# An antibody Fv against a plant RING domain

The antibody covered a surface of a RING-type E3 ubiquitin transferase from Pentapetalae made of an acidic helical turn, cysteine-rich loops, and a second helix bearing lysine, tryptophan and methionine. Structures were modelled, and computation alone decided whether a mutation strengthened, weakened or maintained binding.

Target: MQQGASDADLNILPKYRFQASKDEEKANIAAGTMVPIETSSGYMANDQILSSEDAECCICLCPYEDGTELHALPCNHHFHSTCIVKWLKMNATCPLCKYNILKGNDQV

Starting antibody: VH: EVQLVQSGAEVKKPGESLKISCKGSGYTSAMMWIGWVRQMPGKGLEWMGIIEVFDSDTRYSPSFQGQVTISADKSISTAYLQWSSLKASDTAMYYCARYDVERLAFDFWGQGTLVTVSS VL: DIQMTQSPSSLSASVGDRVTITCRASQSVRKRLNWYQQKPGKAPKLLIYAASNLQSGVPSRFSGSGSGTDFTLTISSLQPEDFATYYCQQLLRSPVTFGQGTKVEVK

Co-folded model of the target and the binder:
């Protein structure tokens, strides 16, 4: 069993709300935007535009829907908040690149 | 080490209900994503949907939304695929498969359950 | 939906032949492309994940390559147990989709 992240570890991760594009032509180019949700840290984060190929959670195999909360990891991968929190509680590494949110990525 | 064992073949008539099962063993993780895949006679593979067995988080392919019910019983590590009213077009082989999040692939498959629906 | 088109639909080959199967996606799937082998009456078996990574227990004569829209599965020297149908599968965008299959038959 790998070490999981605590609630405290998870609470410092940046959170975003997904805003889906309403324009069908724009949805083919940009599926929507990750809009930062203000955190206790108070620092500014920028919106992140997601292409249609990036707007999906690899944990549950489902696209992001308008209004859904997302987390981004320090490796810049993103997921549904509910999916990645469950994953990180059991394994504190990014599912896609193995970046360890407790220690950083010690191997490729 | 991971094994998926499916319930046996079924012969049914149109309009009958059916629930088939997929029991997992050999898991060491608390997360168990099981997908269902249909293969109609002489045809290719179609993804139907997926469920996380331990919290019942369920997602459907749009083509199968409302056509079937995917469910689980975490106490026996089992996923289910269910029809409330079978049609002859539901005749197919149905596979369950484990989704491995780290590989982004279905790495272990059940043996299949043949469902035959005929009058 | 992302359409996955395999070529050829079937081929005849002899033991020892080099076999190449291609898979084309209707739009980029990056490297999120898997290959499965299915023998008659059996469940599919994962061969290659992430375009080029060999699954544990799969012989080294199998290899995969490609990214974006064009992918190739190669069997360097066909063995008797390799006569089967092969499917590609993309996992970049929902719904997950498979190619129509390529049947490799004894010549």

Residues are numbered sequentially along each chain, not by an antibody convention. Each mutant was built from and compared with the working design, the best so far.

## 1. Heavy-chain E52V and V101R

Glu52 formed a salt bridge with target Lys86, while Val101 rested against target Ile59, Trp87 and Pro95. The mutant was predicted to bind far worse and could not be placed reliably. Losing the charge pair or forcing arginine into a nonpolar site may have been responsible.

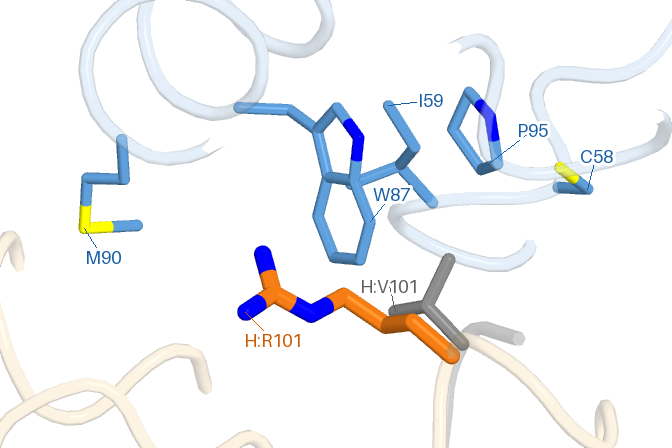
Heavy-chain V101R overlaid on the earlier pose, with the old side chain gray, the new orange, and target residues including Ile59 and Trp87 blue. These views use one predicted model apiece and draw its polar contacts as dashes; the description keeps to bonds found in a majority of the models.

## 2. Heavy-chain Y99S and light-chain R93D

Tyr99 lay against target Cys58 and Leu61 and hydrogen-bonded to the Cys58 backbone; Arg93 hydrogen-bonded to target Ser52. The pair came out far behind in the prediction, with no dependable pose. Serine lacks tyrosine's reach, and aspartate may have repelled the target's acidic stretch.

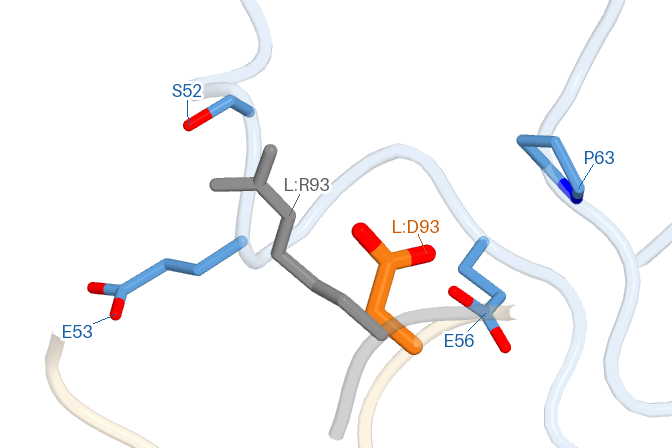
Light-chain R93D overlaid on the earlier pose near target Ser52, Glu53 and Glu56.

## 3. Heavy-chain R59N and Y99T

Arg59 leaned on target Cys60 and Cys62, and Tyr99 held the same loop. Shortening both was predicted to impair binding severely. The arrangement became uncertain, perhaps because neither replacement could reach that loop.

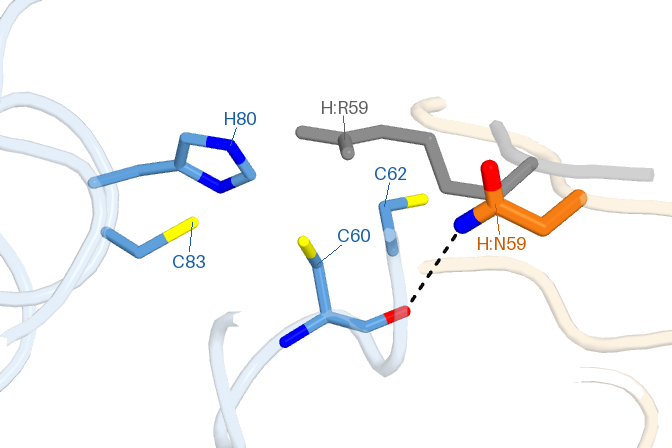
Heavy-chain R59N beside target Cys60 and Cys62.

## 4. Light-chain L91I

Leu91, in CDR-L3, touched target Leu61. The mutant was predicted to bind better and became the working design. Isoleucine kept that contact, and heavy-chain Glu102 gained a hydrogen bond to target Asn91. The shifted branching may have subtly reseated the loops.

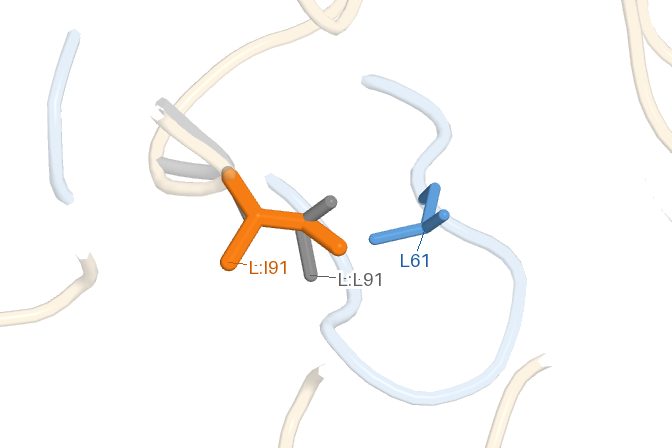
Light-chain L91I beside target Leu61.

## 5. Heavy-chain D100N and light-chain R93M

Asp100 had no lasting target contact; Arg93 lay along target Ser52 and Glu53, hydrogen-bonding to the serine. This mutant came out ahead in the prediction, and both mutations were kept. Met93 preserved the packing without the hydrogen bond, Asn100 stayed clear of the target, and heavy-chain Met31 picked up contact with target Met90. Neither mutation could be credited alone.

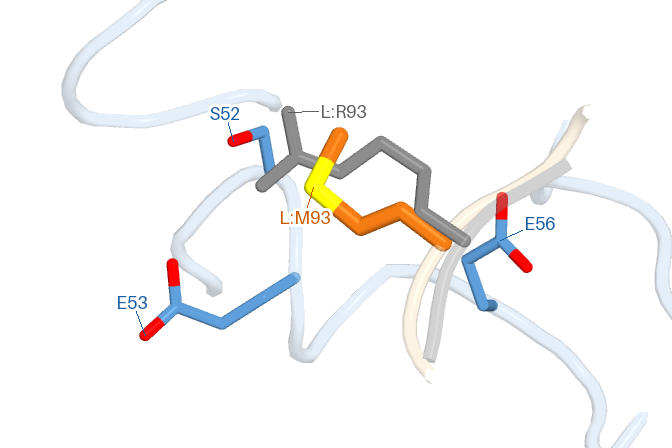
Light-chain R93M near target Ser52, Glu53 and Glu56.

## 6. Heavy-chain Y99I and light-chain R30N

Tyr99 now touched target Ile59 and Leu61 while still bonding to the Cys58 backbone. Arg30 formed salt bridges with target Glu53 and Asp54. Predicted binding was far worse, and no convincing complex emerged. Isoleucine has no hydroxyl and asparagine no charge, so either loss could have mattered.

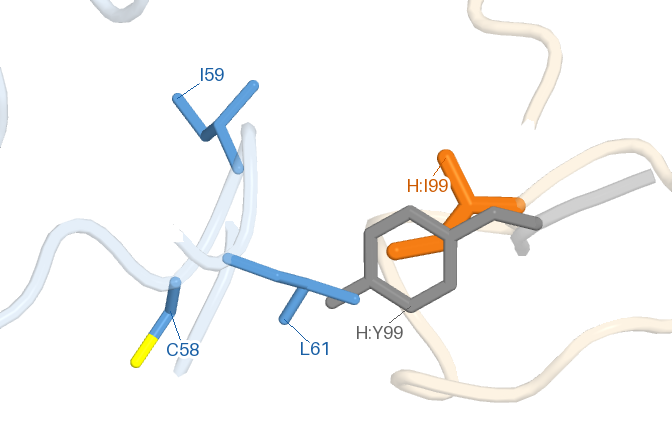
Heavy-chain Y99I near target Cys58, Ile59 and Leu61.

## 7. Heavy-chain D57G and light-chain S94E

Asp57 grazed target Cys83 and Lys86; Ser94 hydrogen-bonded to target Glu56 and the Leu61 backbone. The mutant fell far behind in the prediction, its position unresolved. Glutamate may have crowded the serine's site and repelled Glu56, or glycine may have loosened CDR-H2.

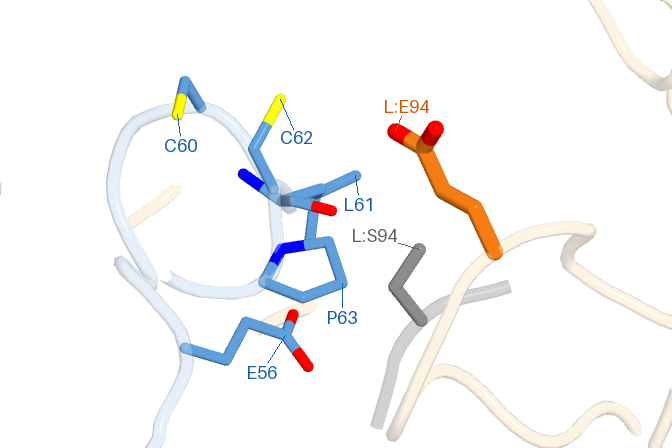
Light-chain S94E near target Glu56 and Leu61.

## 8. Heavy-chain W33L and D57N

Trp33 covered target Ile59 and Cys60, while Asp57 sat at the margin. Predicted binding was about the same, and the working design stood. Leu33 only brushed target Ile59, Asn57 only brushed Cys60, and some packing elsewhere disappeared. These thinner contacts did not explain the tolerance.

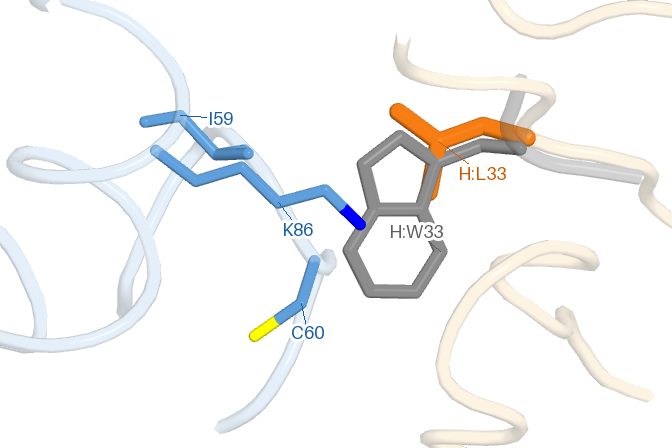
Heavy-chain W33L near target Ile59 and Cys60.

## 9. Heavy-chain L104P and F106R

Leu104 nestled against target Cys58 and Leu96, and Phe106 skimmed target Leu61. The mutations were predicted to impair binding greatly, leaving no trustworthy pose. Proline may have distorted CDR-H3, and arginine brought charge to nonpolar surroundings.

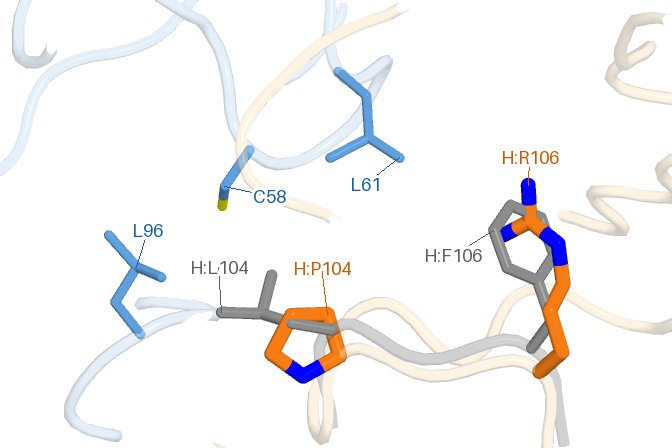
Heavy-chain L104P and F106R near target Cys58, Leu61 and Leu96.

## 10. Heavy-chain M31W and Y99L

Met31 lay across target Lys86, Trp87 and Met90; Tyr99 gripped the loop at target Cys58. The mutant was predicted to bind much worse and found no clear placement. Tryptophan may have been too bulky, while leucine, like the other replacements for Tyr99, could not supply its side-chain hydrogen bond.

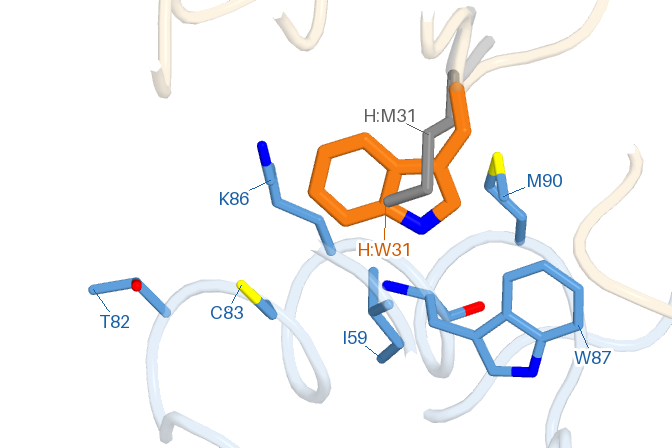
Heavy-chain M31W overlaid on the earlier pose near target Lys86, Trp87 and Met90.

## 11. Heavy-chain E52F and light-chain I91Y

Glu52 paired with target Lys86, and Ile91 touched target Leu61. The two aromatics were predicted to improve binding and entered the working design. Phe52 settled against target Lys86 and Met90, whereas Tyr91 made little contact with Leu61.

Among other heavy-chain shifts, Asp57 gained a salt bridge to target Lys86, Trp33 reached Cys83, and Glu102 bonded through backbone to Lys98, while Met31 let go of Lys86 and Trp87. The ring at 52 plausibly added nonpolar contact as aspartates satisfied the lysine's charge, though its effect was not isolated.

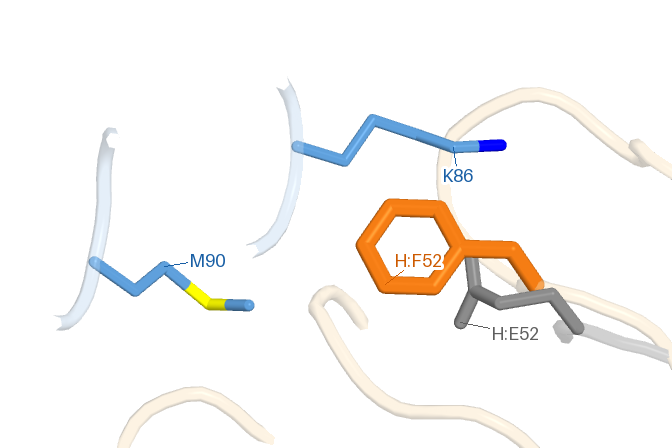
Heavy-chain E52F beside target Lys86 and Met90.

## 12. Heavy-chain E102L and F106Y

Glu102 rested on target Trp87 and made a backbone hydrogen bond with target Lys98; Phe106 now met target Leu61. The prediction put this mutant far behind, without a settled pose. Removing an acid near the lysine may have hurt, as may the added hydroxyl.

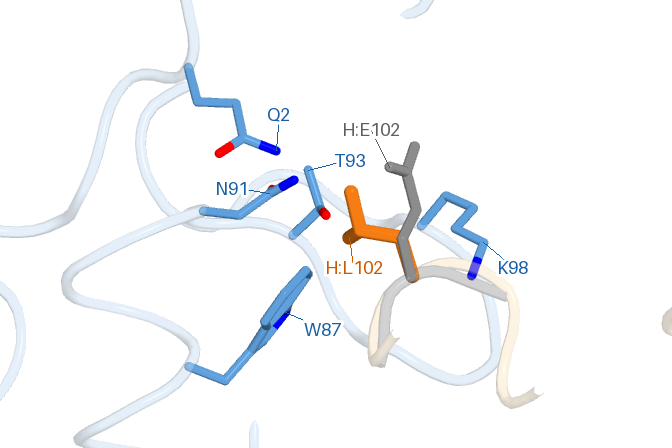
Heavy-chain E102L overlaid on the earlier pose near target Trp87, Asn91 and Lys98.

## 13. Heavy-chain R59I and R103K

Arg59 spanned target Cys60 and Cys62, while Arg103 scarcely reached target Lys98. Binding was predicted to be far worse, and the complex was ill-defined. Losing Arg59's long side chain seemed the likelier cause, since the other exchange was conservative and peripheral.

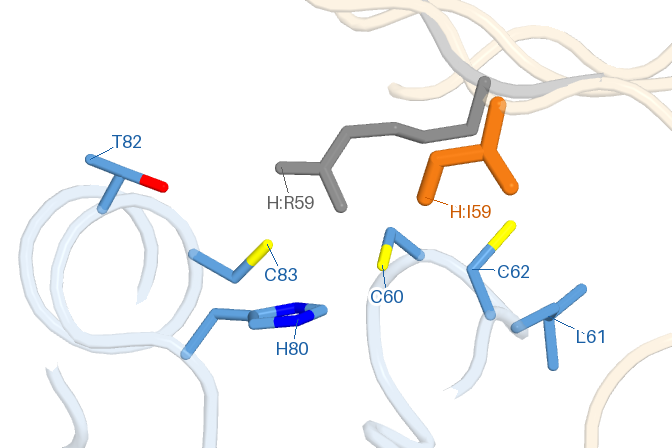
Heavy-chain R59I overlaid on the earlier pose near target Cys60 and Cys62.

## 14. Heavy-chain D55Y and L104V

Asp55 formed a salt bridge with target Lys86, and Leu104 fitted against target Cys58, Pro95 and Leu96. Together the mutations were predicted to impair binding sharply. No reliable arrangement remained, possibly because tyrosine broke the charge pair or valine underfilled the nonpolar site.

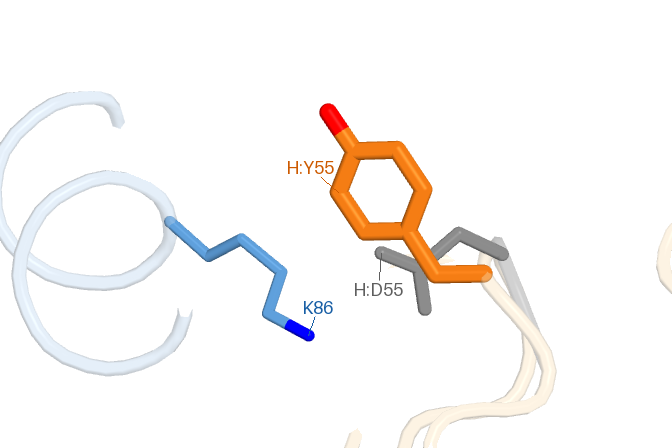
Heavy-chain D55Y overlaid on the earlier pose beside target Lys86.

## 15. Heavy-chain R103K and light-chain M93K

Arg103 lay at the fringe near target Lys98; Met93 touched target Ser52 and Glu53. The mutant came out level in the prediction and was not adopted. Lys103 made no lasting contact, Lys93 hydrogen-bonded to Ser52, and light-chain Arg30 lost its salt bridge to Glu53. Gain and loss may have cancelled.

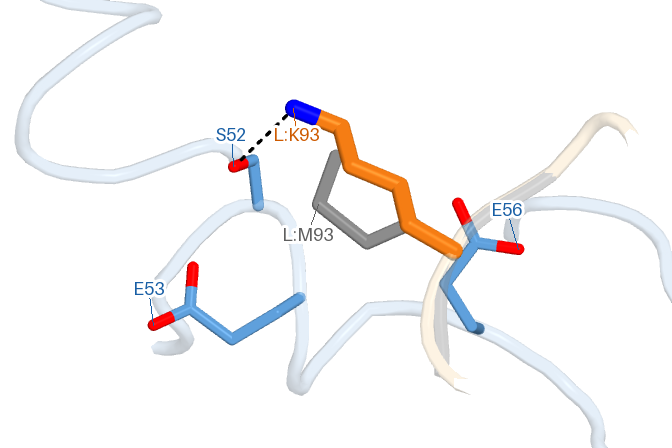
Light-chain M93K near target Ser52, Glu53 and Glu56.

## 16. Light-chain K31N and M93L

Lys31 had no regular target partner, and Met93 lay against target Ser52 and Glu53. Predicted binding hardly changed, so the working design stayed. Asn31 remained uninvolved, while Leu93 met target Ser52 and Glu56, suggesting that position 93 accepted several fairly long side chains.

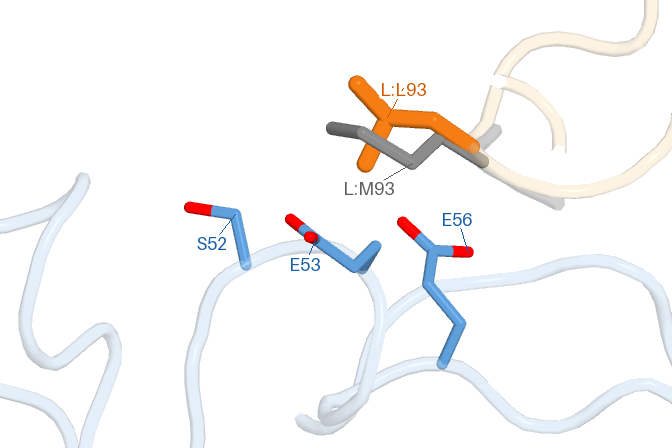
Light-chain M93L near target Ser52, Glu53 and Glu56.

## 17. Heavy-chain E102I

Glu102 contacted target Trp87 and Lys98. This single mutation was predicted to bind far worse. Isoleucine retained both the Trp87 packing and the backbone hydrogen bond with Lys98, so the contacts did not explain the drop. As with the leucine mutant, lost negative charge near Lys98 was a possible cause.

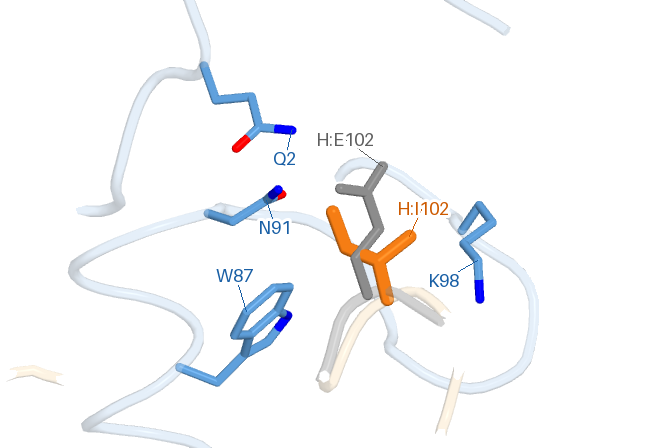
Heavy-chain E102I near target Trp87, Asn91 and Lys98.

## The resulting design

Mutant 11 was the overall best, carrying heavy-chain E52F and D100N and light-chain L91Y and R93M. It was predicted to bind far better than the starting antibody, with a confidently modelled interface.

Final antibody: VH: EVQLVQSGAEVKKPGESLKISCKGSGYTSAMMWIGWVRQMPGKGLEWMGIIFVFDSDTRYSPSFQGQVTISADKSISTAYLQWSSLKASDTAMYYCARYNVERLAFDFWGQGTLVTVSS VL: DIQMTQSPSSLSASVGDRVTITCRASQSVRKRLNWYQQKPGKAPKLLIYAASNLQSGVPSRFSGSGSGTDFTLTISSLQPEDFATYYCQQYLMSPVTFGQGTKVEVK

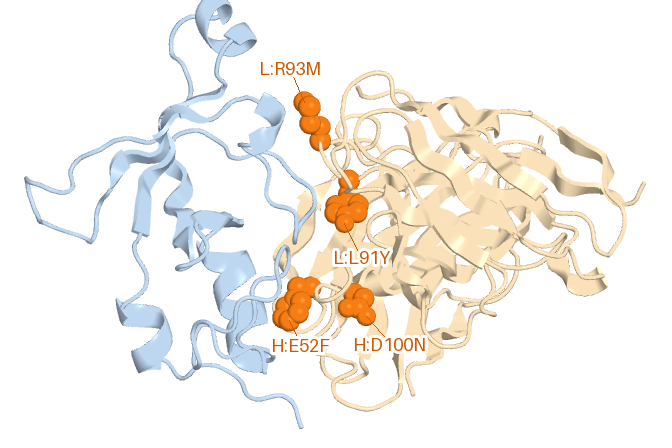
The whole final complex, with the target pale blue, the antibody pale orange, and side chains that differ from the start as orange spheres.

## What the predictions favored

On the heavy chain, the predictions favored tyrosine at 99, bonding to the target's Cys58 backbone, and a long arginine at 59 over target Cys60 and Cys62. Nonpolar Val101 and Leu104 covered the patch formed by target Ile59, Trp87, Pro95 and Leu96. Target Lys86 was best met by Phe52 alongside acidic Asp55 and Asp57. Glutamate at 102 had the most direct support, from a single mutation.

On the light chain, Arg30 complemented target Glu53 and Asp54, and small, polar Ser94 bonded to the adjoining loop. Position 91 accommodated isoleucine or tyrosine, and 93 methionine, lysine or leucine.

The predictions argued against replacing heavy-chain Tyr99, shortening Arg59 or making Glu102 aliphatic, and against putting arginine into the nonpolar patch or acids at light-chain 93 and 94. Most of these warnings came from paired mutations, so they applied less certainly to each position alone.